# Reshaping a minibinder against FabZ

The starting design was an 87-residue minibinder that laid two helices against FabZ, the 3-hydroxyacyl-[acyl-carrier-protein] dehydratase of Sulfitobacter litoralis.

Target: MAETYARADLDLIKKIIPHRDPFLMIDEVIEIDGYKSGVGIKNVRADDPILAGHFPDDPVFPGVLIIEAMGQTAGLVAGLGMRAYGSDGPVGRVALMTIDKVRLKHPVYGGDRLELHLQTLRGGPGARIWTFKGEAKVGSKTVCLAEFNGMHDTSQK

Starting binder: MLSEEEKMELLFESMKNLLLLIVETNDELDEEEVASQLEAAKKILRNIREKFGPDSPEARELLRKWEEFEAEVKRLVEEKRRRRERR

This is the structural model for those sequences.
């Protein structure tokens, strides 16, 4: 029986996806349902250097990095799913190829807890093609939507 | 160990690459949102340049690369607008 996870802390995330400081955007992934869905967590620190320091206006977390964080969550969910559900060969990674249907609806600020809701629309064990729907939220407010398309790539570790 | 300045520069380059990918691959591009993201990136660039010293070779190179990038994004946005208008 393959090991499954409902949650991934930072140590597990680093085992599954290659991203590291300063590129690693997610702190945790919760509510993982196999390869089907998961919720990435980014606690946007008020002192995050990316907020471009203190300006008279409120510093805003860049919208493109919200999209990056959703992509990393998708990679984590797919990576854990492929490991849990039975590839005997090289597991590889889902390499994101395109990002579509992007909507940046509301700004995200320092202090916000960003929830990155990812749902696999197409994919699973043995699938070459993966599609994900992403919805980023702060509280009940949807701040970003995107759709991700990727391919299973076994040439990478 | 990367300095804070080096980490910010690397993250800034990653942001540019991601924005370009979104512009290139998004079927229904929101031009106002692209402009907003370009403005956010300019603020970050200004802060990085101030930390290096605005007259330093590093800061001048970052500005030069930014100007090339911004021009490319604007060109792609205009190209996609023209294609939509021909439909």
């Amino acid at each position: 029986m393959a090991e499954t996870y409902a949650r991934a802390d930072l140590d597990l995330i680093k085992k599954i996806i290659p991203h590291r400081d300063p590129f690693l955007m997610i702190d945790e992934v919760i509510e993982i349902d196999g390869y089907k869905s998961g919720v990435g967590i980014k606690n946007v620190r008020a002192d995050d250097p990316i907020l471009a320091g203190h300006f008279p206006d409120d510093p805003v977390f860049p919208g493109v990095l919200i999209i990056e964080a959703m992509g990393q969550t998708a990679g984590l969910v797919a990576g854990l799913g492929m490991r849990a559900y039975g590839s005997d060969g090289p597991v590889g990674r889902v390499a994101l190829m395109t990002i579509d249907k992007v909507r940046l609806k509301h700004p995200v600020y320092g202090g916000d807890r960003l929830e990155l809701h990812l749902q696999t629309l197409r994919g699973g064990p043995g699938a070459r093609i993966w599609t994900f729907k992403g919805e980023a939220k702060v509280g009940s407010k949807t701040v970003c939507l995107a759709e991700f398309n990727g391919m299973h790539d076994t040439s990478q570790k | 160990m990367l300095s804070e300045e080096e980490k910010m520069e690397l993250l800034f380059e990653s942001m540019k690459n991601l924005l370009l990918l979104i512009v290139e691959t998004n079927d229904e591009l929101d031009e106002e949102e692209v402009a907003s993201q370009l403005e956010a990136a300019k603020k970050i660039l200004r802060n990085i340049r101030e930390k290096f010293g605005p007259d330093s070779p590093e800061a001048r190179e970052l500005l030069r690369k930014w100007e090339e990038f911004e021009a490319e994004v604007k060109r792609l946005v205009e190209e996609k607008r023209r294609r939509r208008e021909r439909r």

The binder's first helix ran from target Asp21 and Phe23, across Val64 and Leu65, to Ile99, mostly through hydrophobic side chains. The following loop hydrogen-bonded to target Asp100 and Lys101, and the second helix reached target Leu104, Gly63 and Ala52.

All structures and binding changes here came from a prediction model's assessment of each variant, and none was measured. Each trial made substitutions in the parent sequence, the best binder up to that point.

## Trial 1: glutamine 37 to asparagine, asparagine 47 to leucine

Both original amides hydrogen-bonded to target backbone, Gln37 at Gly63 and Val64, Asn47 at Ala52. Predicted binding fell after the substitutions, and no reliable pose emerged. Asparagine may have been too short, and leucine's side chain cannot hydrogen-bond.

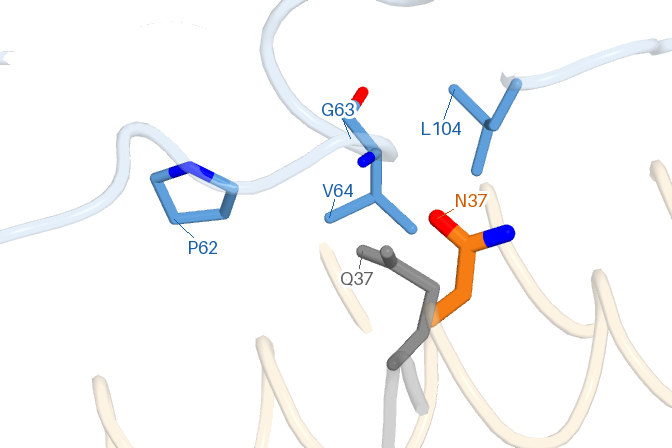
Glutamine 37 to asparagine near target Gly63 and Val64, with the old side chain gray, the new orange and target residues blue. The close-ups each come from a single predicted structure, whose polar contacts are dashed; the text follows the consensus of the predictions, so the two can differ.

## Trial 2: lysine 7 to glutamine, glutamate 33 to asparagine, isoleucine 44 to leucine

Lys7 formed a salt bridge with target Asp21, while Glu33 and Ile44 met target Leu104 and Ile50, respectively. Modelled binding came out far weaker than the parent's, with placement uncertain. Removing the salt bridge's positive charge was one plausible cause.

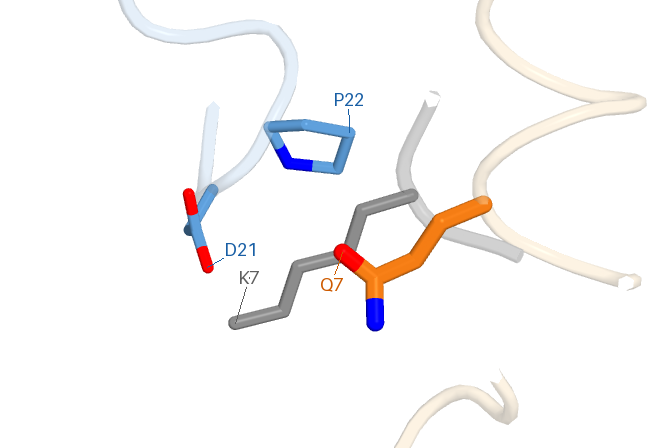
Lysine 7 to glutamine near target Asp21 and Pro22, overlaid on the parent's pose.

## Trial 3: methionine 15 to leucine, leucine 18 to isoleucine, lysine 43 to methionine

Met15 and Leu18 flanked target Val64, and Lys43 grazed target Asp57. The substitutions produced looser predicted binding and no dependable pose. Branching differently can spoil a hydrophobic fit, which may have happened here.

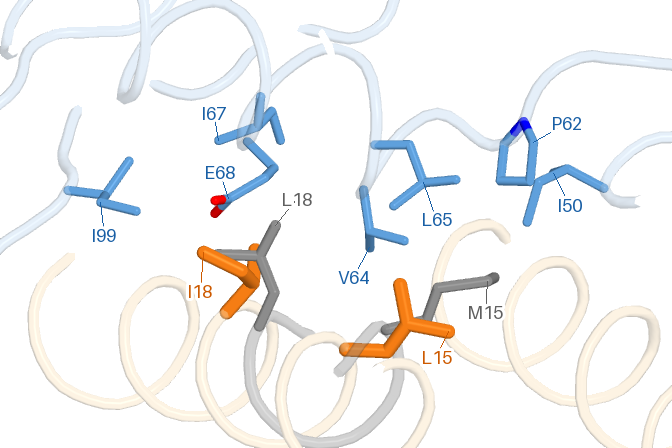
Methionine 15 to leucine and leucine 18 to isoleucine around target Val64 and Leu65.

## Trial 4: methionine 8 to lysine, isoleucine 44 to valine, asparagine 47 to glutamine

Met8 rested on target Pro49 and Ile50, Ile44 shared that isoleucine, and Asn47 bonded to target Ala52. Predicted binding improved, making this the parent sequence. Val44 kept its contact and Leu10 gained target Pro22, but Lys8 and Gln47 only brushed the surface. These contacts did not readily explain the gain.

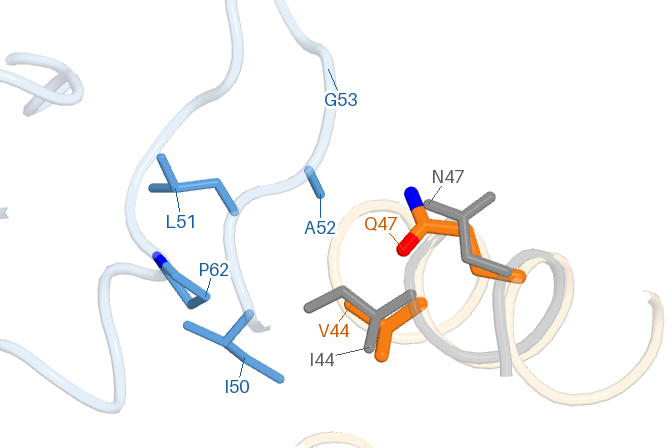
Isoleucine 44 to valine and asparagine 47 to glutamine near target Ile50 and Leu51.

## Trial 5: leucine 2 to glutamate, asparagine 26 to tyrosine

Leu2 skimmed target Pro22, and Asn26 hydrogen-bonded to the backbone of target Lys101. Computed binding came out much weaker, without a trustworthy pose. A bulky ring probably could not reproduce the small amide's bond.

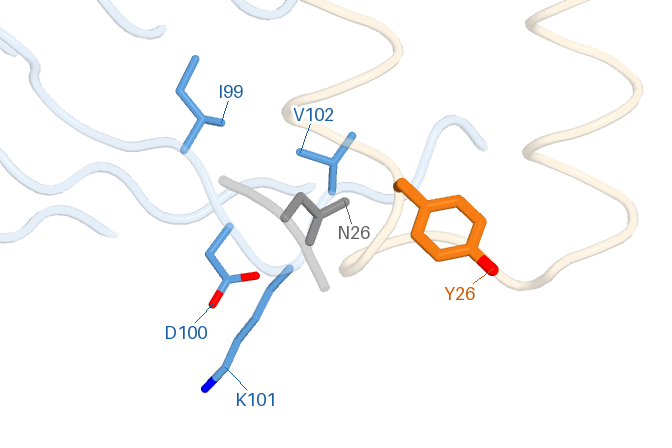
Asparagine 26 to tyrosine near target Asp100 and Lys101, overlaid on the parent's pose.

## Trial 6: lysine 8 to tyrosine, lysine 43 to leucine

Lys8 lightly touched target Pro49 and Ile50, as Lys43 did target Ala52 and Gly53. The variant showed far looser predicted binding and could not be placed reliably. Such faint contacts offered little explanation.

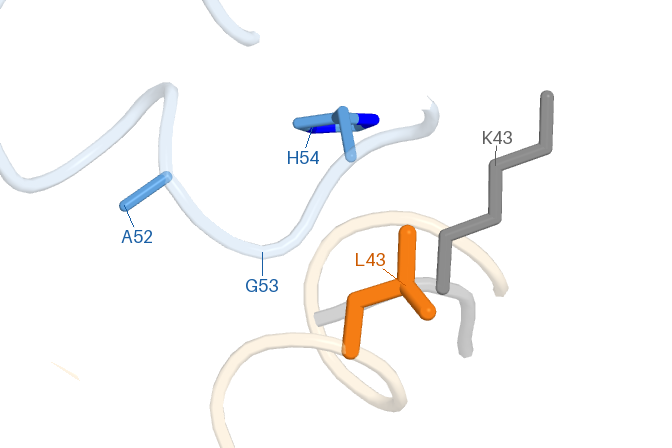
Lysine 43 to leucine near target Ala52 and Gly53.

## Trial 7: glutamate 28 to glutamine, lysine 43 to tyrosine

Glu28 grazed target Lys101 and Arg103, and Lys43 skirted target Ala52 and Gly53. Predicted binding dropped sharply. Tyr43 settled against that pair, but Gln28 held no consistent contact and Val44 lost target Ile50. Removing a negative charge beside two basic residues may have contributed.

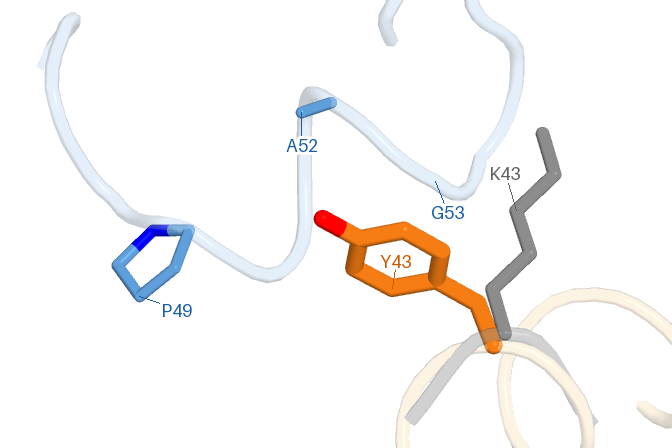
Lysine 43 to tyrosine near target Ala52 and Gly53, with the parent overlaid on the new pose.

## Trial 8: lysine 8 to arginine, valine 44 to isoleucine, arginine 49 to phenylalanine

Lys8 brushed target Pro49, Val44 leaned on target Ile50, and the binder's Arg49 had no regular partner. Modelled binding came out far weaker, with the pose unresolved. Position 44 may have preferred a smaller side chain, though it never changed alone.

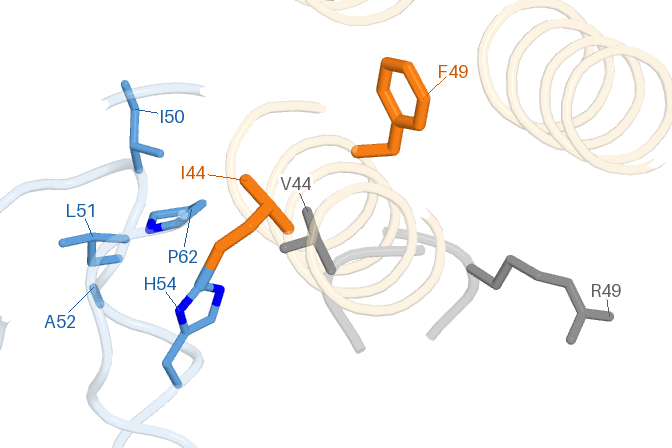
Valine 44 to isoleucine and arginine 49 to phenylalanine, with target Ile50 and Ala52.

## Trial 9: glutamate 33 to tryptophan, alanine 40 to glutamate

Glu33 lay against target Leu104, and Ala40 scarcely reached target Ala52. The pair produced tighter predicted binding and was carried forward. Trp33 covered target Val64, Ile67, Val102 and Leu104, while Gln37 lost that last contact. Glu40 met target Val60 and hydrogen-bonded to the backbone of target Gly63. Either hydrophobic burial or the new bond could have helped.

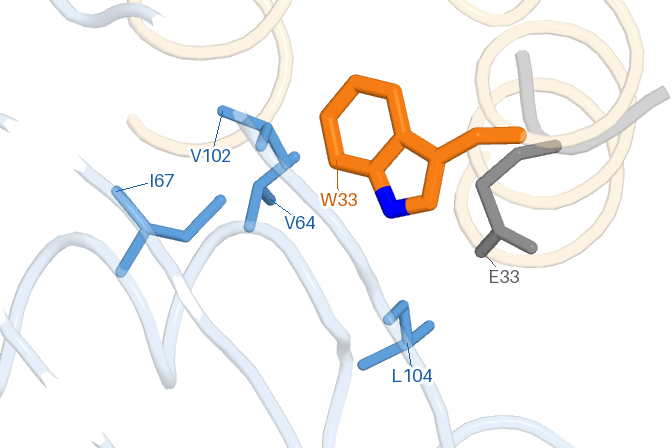
Glutamate 33 to tryptophan among target Val64, Ile67, Val102 and Leu104.

## Trial 10: lysine 8 to arginine, isoleucine 22 to asparagine

Lys8 now rested on target Pro49, and Ile22 on target Ile67 and Ile99. Predicted binding fell steeply, leaving no credible pose. An amide between two isoleucines was probably costly, although arginine 8 had also featured in an earlier loss.

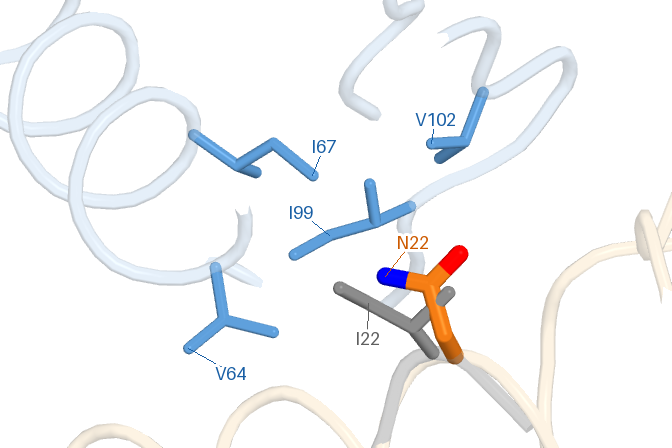
Isoleucine 22 to asparagine near target Ile67 and Ile99, overlaid on the parent's pose.

## Trial 11: leucine 2 to aspartate, leucine 11 to phenylalanine, leucine 21 to tyrosine

Leu2 touched target Pro22, Leu11 nestled among target Pro22, Phe23 and Ile50, and Leu21 grazed target Met97 and Ile99. Computed binding came out much weaker, with no settled placement. Phenylalanine may have crowded Leu11's niche.

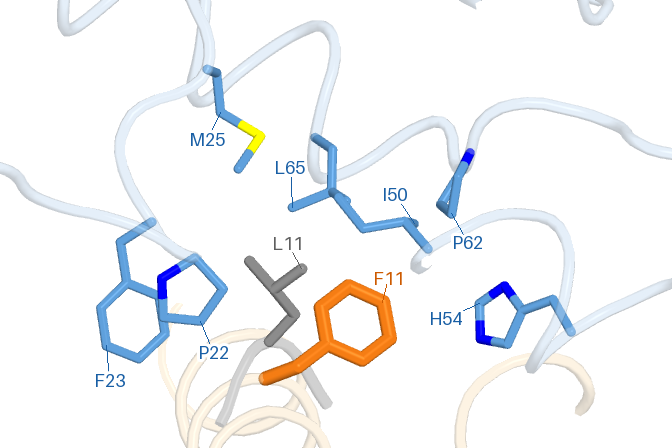
Leucine 11 to phenylalanine among target Pro22, Phe23 and Ile50.

## Trial 12: leucine 19 to tryptophan, asparagine 26 to histidine

Leu19 contacted target Val64, and Asn26 still bonded to target Lys101. The substitutions gave far looser predicted binding and an uncertain pose. Tryptophan may have been too large, and histidine, like tyrosine, a poor substitute for the loop's amide.

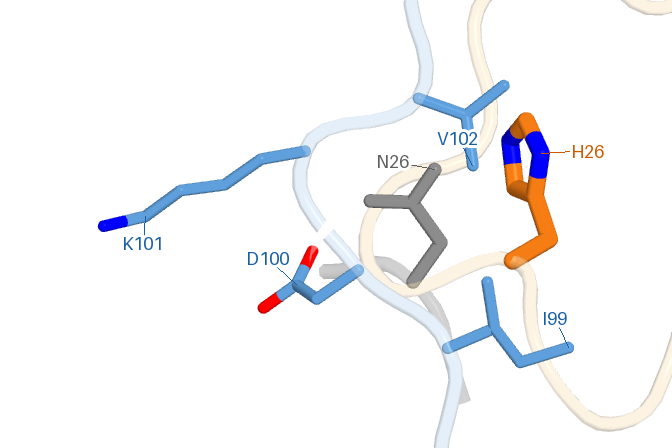
Asparagine 26 to histidine near target Asp100 and Lys101, overlaid on the parent's pose.

## Trial 13: serine 14 to phenylalanine, tryptophan 33 to glutamate

Ser14 touched only target Phe23, while Trp33 covered the patch around target Ile67 and Leu104. Predicted binding improved, and this became the parent sequence. Phe14 spanned target Phe23, Leu65 and Glu68, plausibly filling space that serine left empty. The restored Glu33 met target Arg103 and hydrogen-bonded to the backbone of target Leu104, so tryptophan was apparently dispensable. Lys8 also gained a bond to the backbone of target Pro49.

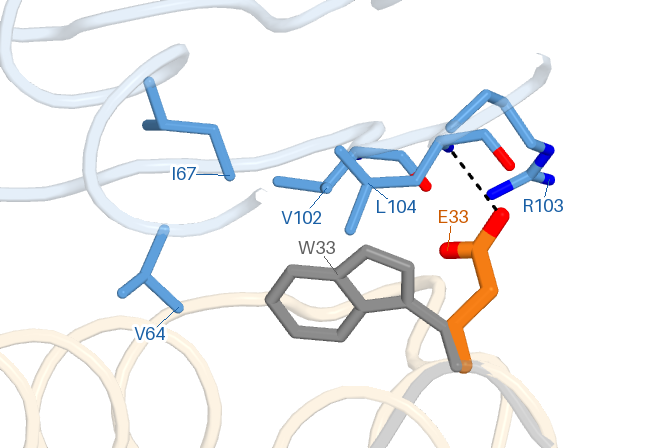
Tryptophan 33 to glutamate near target Arg103 and Leu104.

## Trial 14: phenylalanine 14 to glycine, glutamine 47 to alanine

Phe14 lay across target Phe23, Leu65 and Glu68, and Gln47 now bonded to the backbone of target Gly53 beside His54. Modelled binding came out far weaker. Gly14 only skimmed target Phe23, and Ala47 target His54. Lost packing and hydrogen bonding probably mattered, and glycine also tends to destabilize helices.

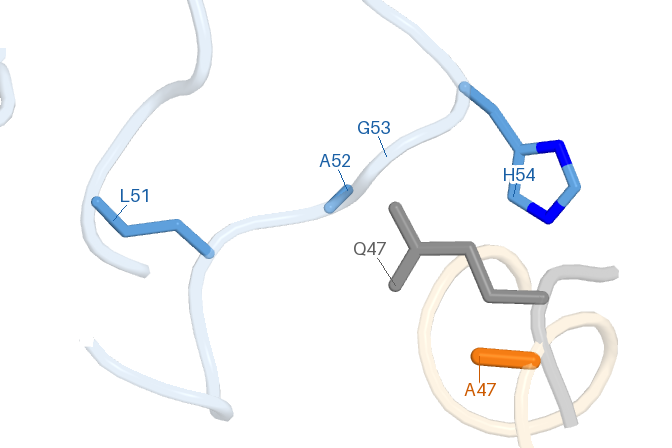
Glutamine 47 to alanine near target Gly53 and His54.

## Trial 15: leucine 11 to lysine, leucine 18 to glutamine

Leu11 sat against target Pro22, Phe23 and Ile50, and Leu18 against target Val64 and Glu68. The variant produced much looser predicted binding, without a reliable pose. Burying charged or polar groups there would likely shed water with little compensation.

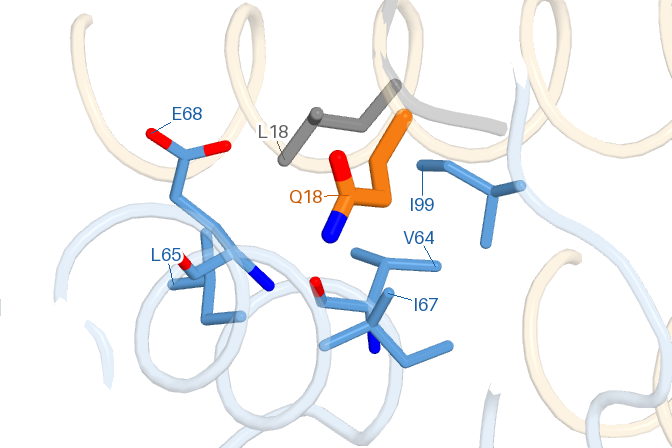
Leucine 18 to glutamine near target Val64 and Glu68, overlaid on the parent's pose.

## Trial 16: phenylalanine 14 to tryptophan, isoleucine 22 to leucine, glutamine 47 to phenylalanine

Phe14 reached target Leu65, Ile22 touched target Val64, Ile67 and Ile99, and Gln47 bonded to target Gly53. Predicted binding declined greatly. Trp14 lost target Leu65, Leu22 traded target Val64 for Val102, and Phe47 kept target His54 but no hydrogen bond. Lys8, Leu10 and Leu11 also lost contacts, suggesting that the first helix sat less well.

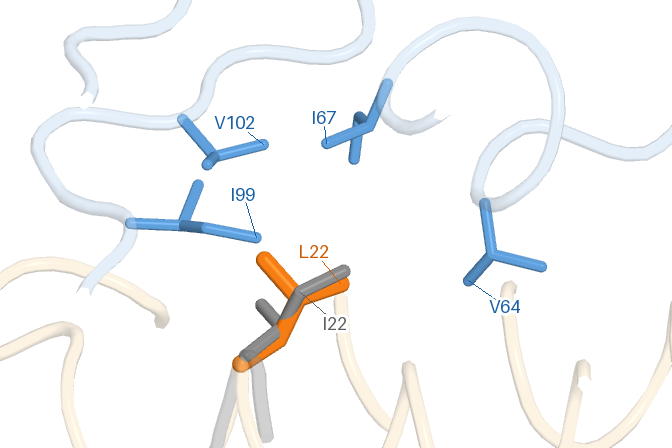
Isoleucine 22 to leucine among target Val64, Ile67, Ile99 and Val102.

## Trial 17: leucine 2 to phenylalanine, leucine 11 to valine, glutamate 33 to arginine

Leu2 brushed target Pro22, Leu11 reached target Phe23, and Glu33 bonded to target Leu104 beside Arg103. Computed binding came out much weaker. Phe2 stayed marginal, Val11 no longer reached target Phe23, and Arg33 merely grazed target Leu104. Valine was probably too short, and target Arg103 may have repelled the new arginine.

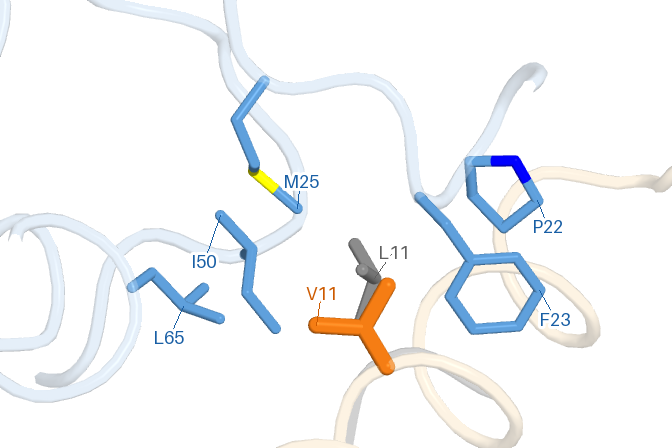
Leucine 11 to valine near target Pro22, Phe23 and Ile50.

## Trial 18: methionine 15 to glutamine, glutamate 28 to arginine

Met15 contacted target Ile50, Pro62, Val64 and Leu65, and Glu28 now formed a salt bridge with target Arg103. The substitutions produced looser predicted binding. Gln15 kept only target Pro62 and Val64, while Arg28 just brushed target Asp100. Poorer hydrophobic packing and the reversed charge were both plausible causes.

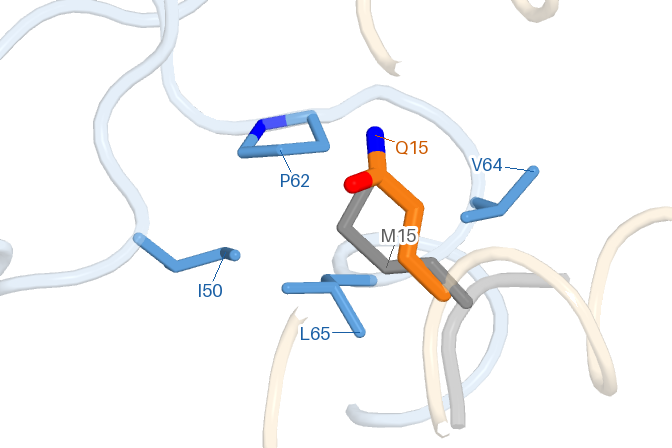
Methionine 15 to glutamine among target Ile50, Pro62, Val64 and Leu65.

## The final design

The best design came from trial 13, with a confidently modelled interface and far stronger predicted binding than the start. It carried Lys8, Phe14, Glu40, Val44 and Gln47, with Glu33 restored.

Final binder: MLSEEEKKELLFEFMKNLLLLIVETNDELDEEEVASQLEEAKKVLRQIREKFGPDSPEARELLRKWEEFEAEVKRLVEEKRRRRERR

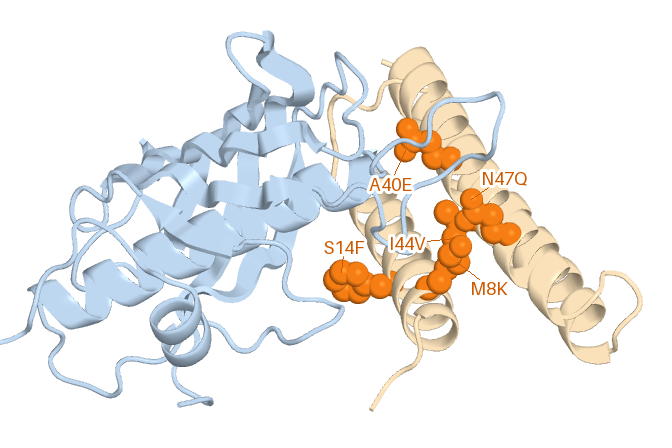
The final complex, with the target pale blue, the binder pale orange and side chains that differ from the start as orange spheres.

## What this target wants

Because substitutions always came in groups, preferences at single positions remain inferences. The predictions favored a closely fitted hydrophobic face on the binder's first helix: Leu11 and Phe14 at target Phe23, Met15, Leu18 and Leu19 around target Val64, and Ile22 at target Ile67 and Ile99. On the second helix, they favored compact Val44 against target Ile50.

Around that core, they favored polar side chains able to reach target backbone: Lys8 to Pro49, Thr25 to Ile99, Asn26 to Lys101, Glu33 to Leu104, Gln37 and Glu40 to Gly63, and Gln47 to Gly53. Salt bridges joined binder Lys7 to target Asp21 and binder Glu28 to target Arg103.

The predictions argued against polar residues in the core, resizing Leu11 or Phe14, rings at binder position 26, hydrophobic replacements for binder Lys43 or Gln47, and positive charge near target Arg103.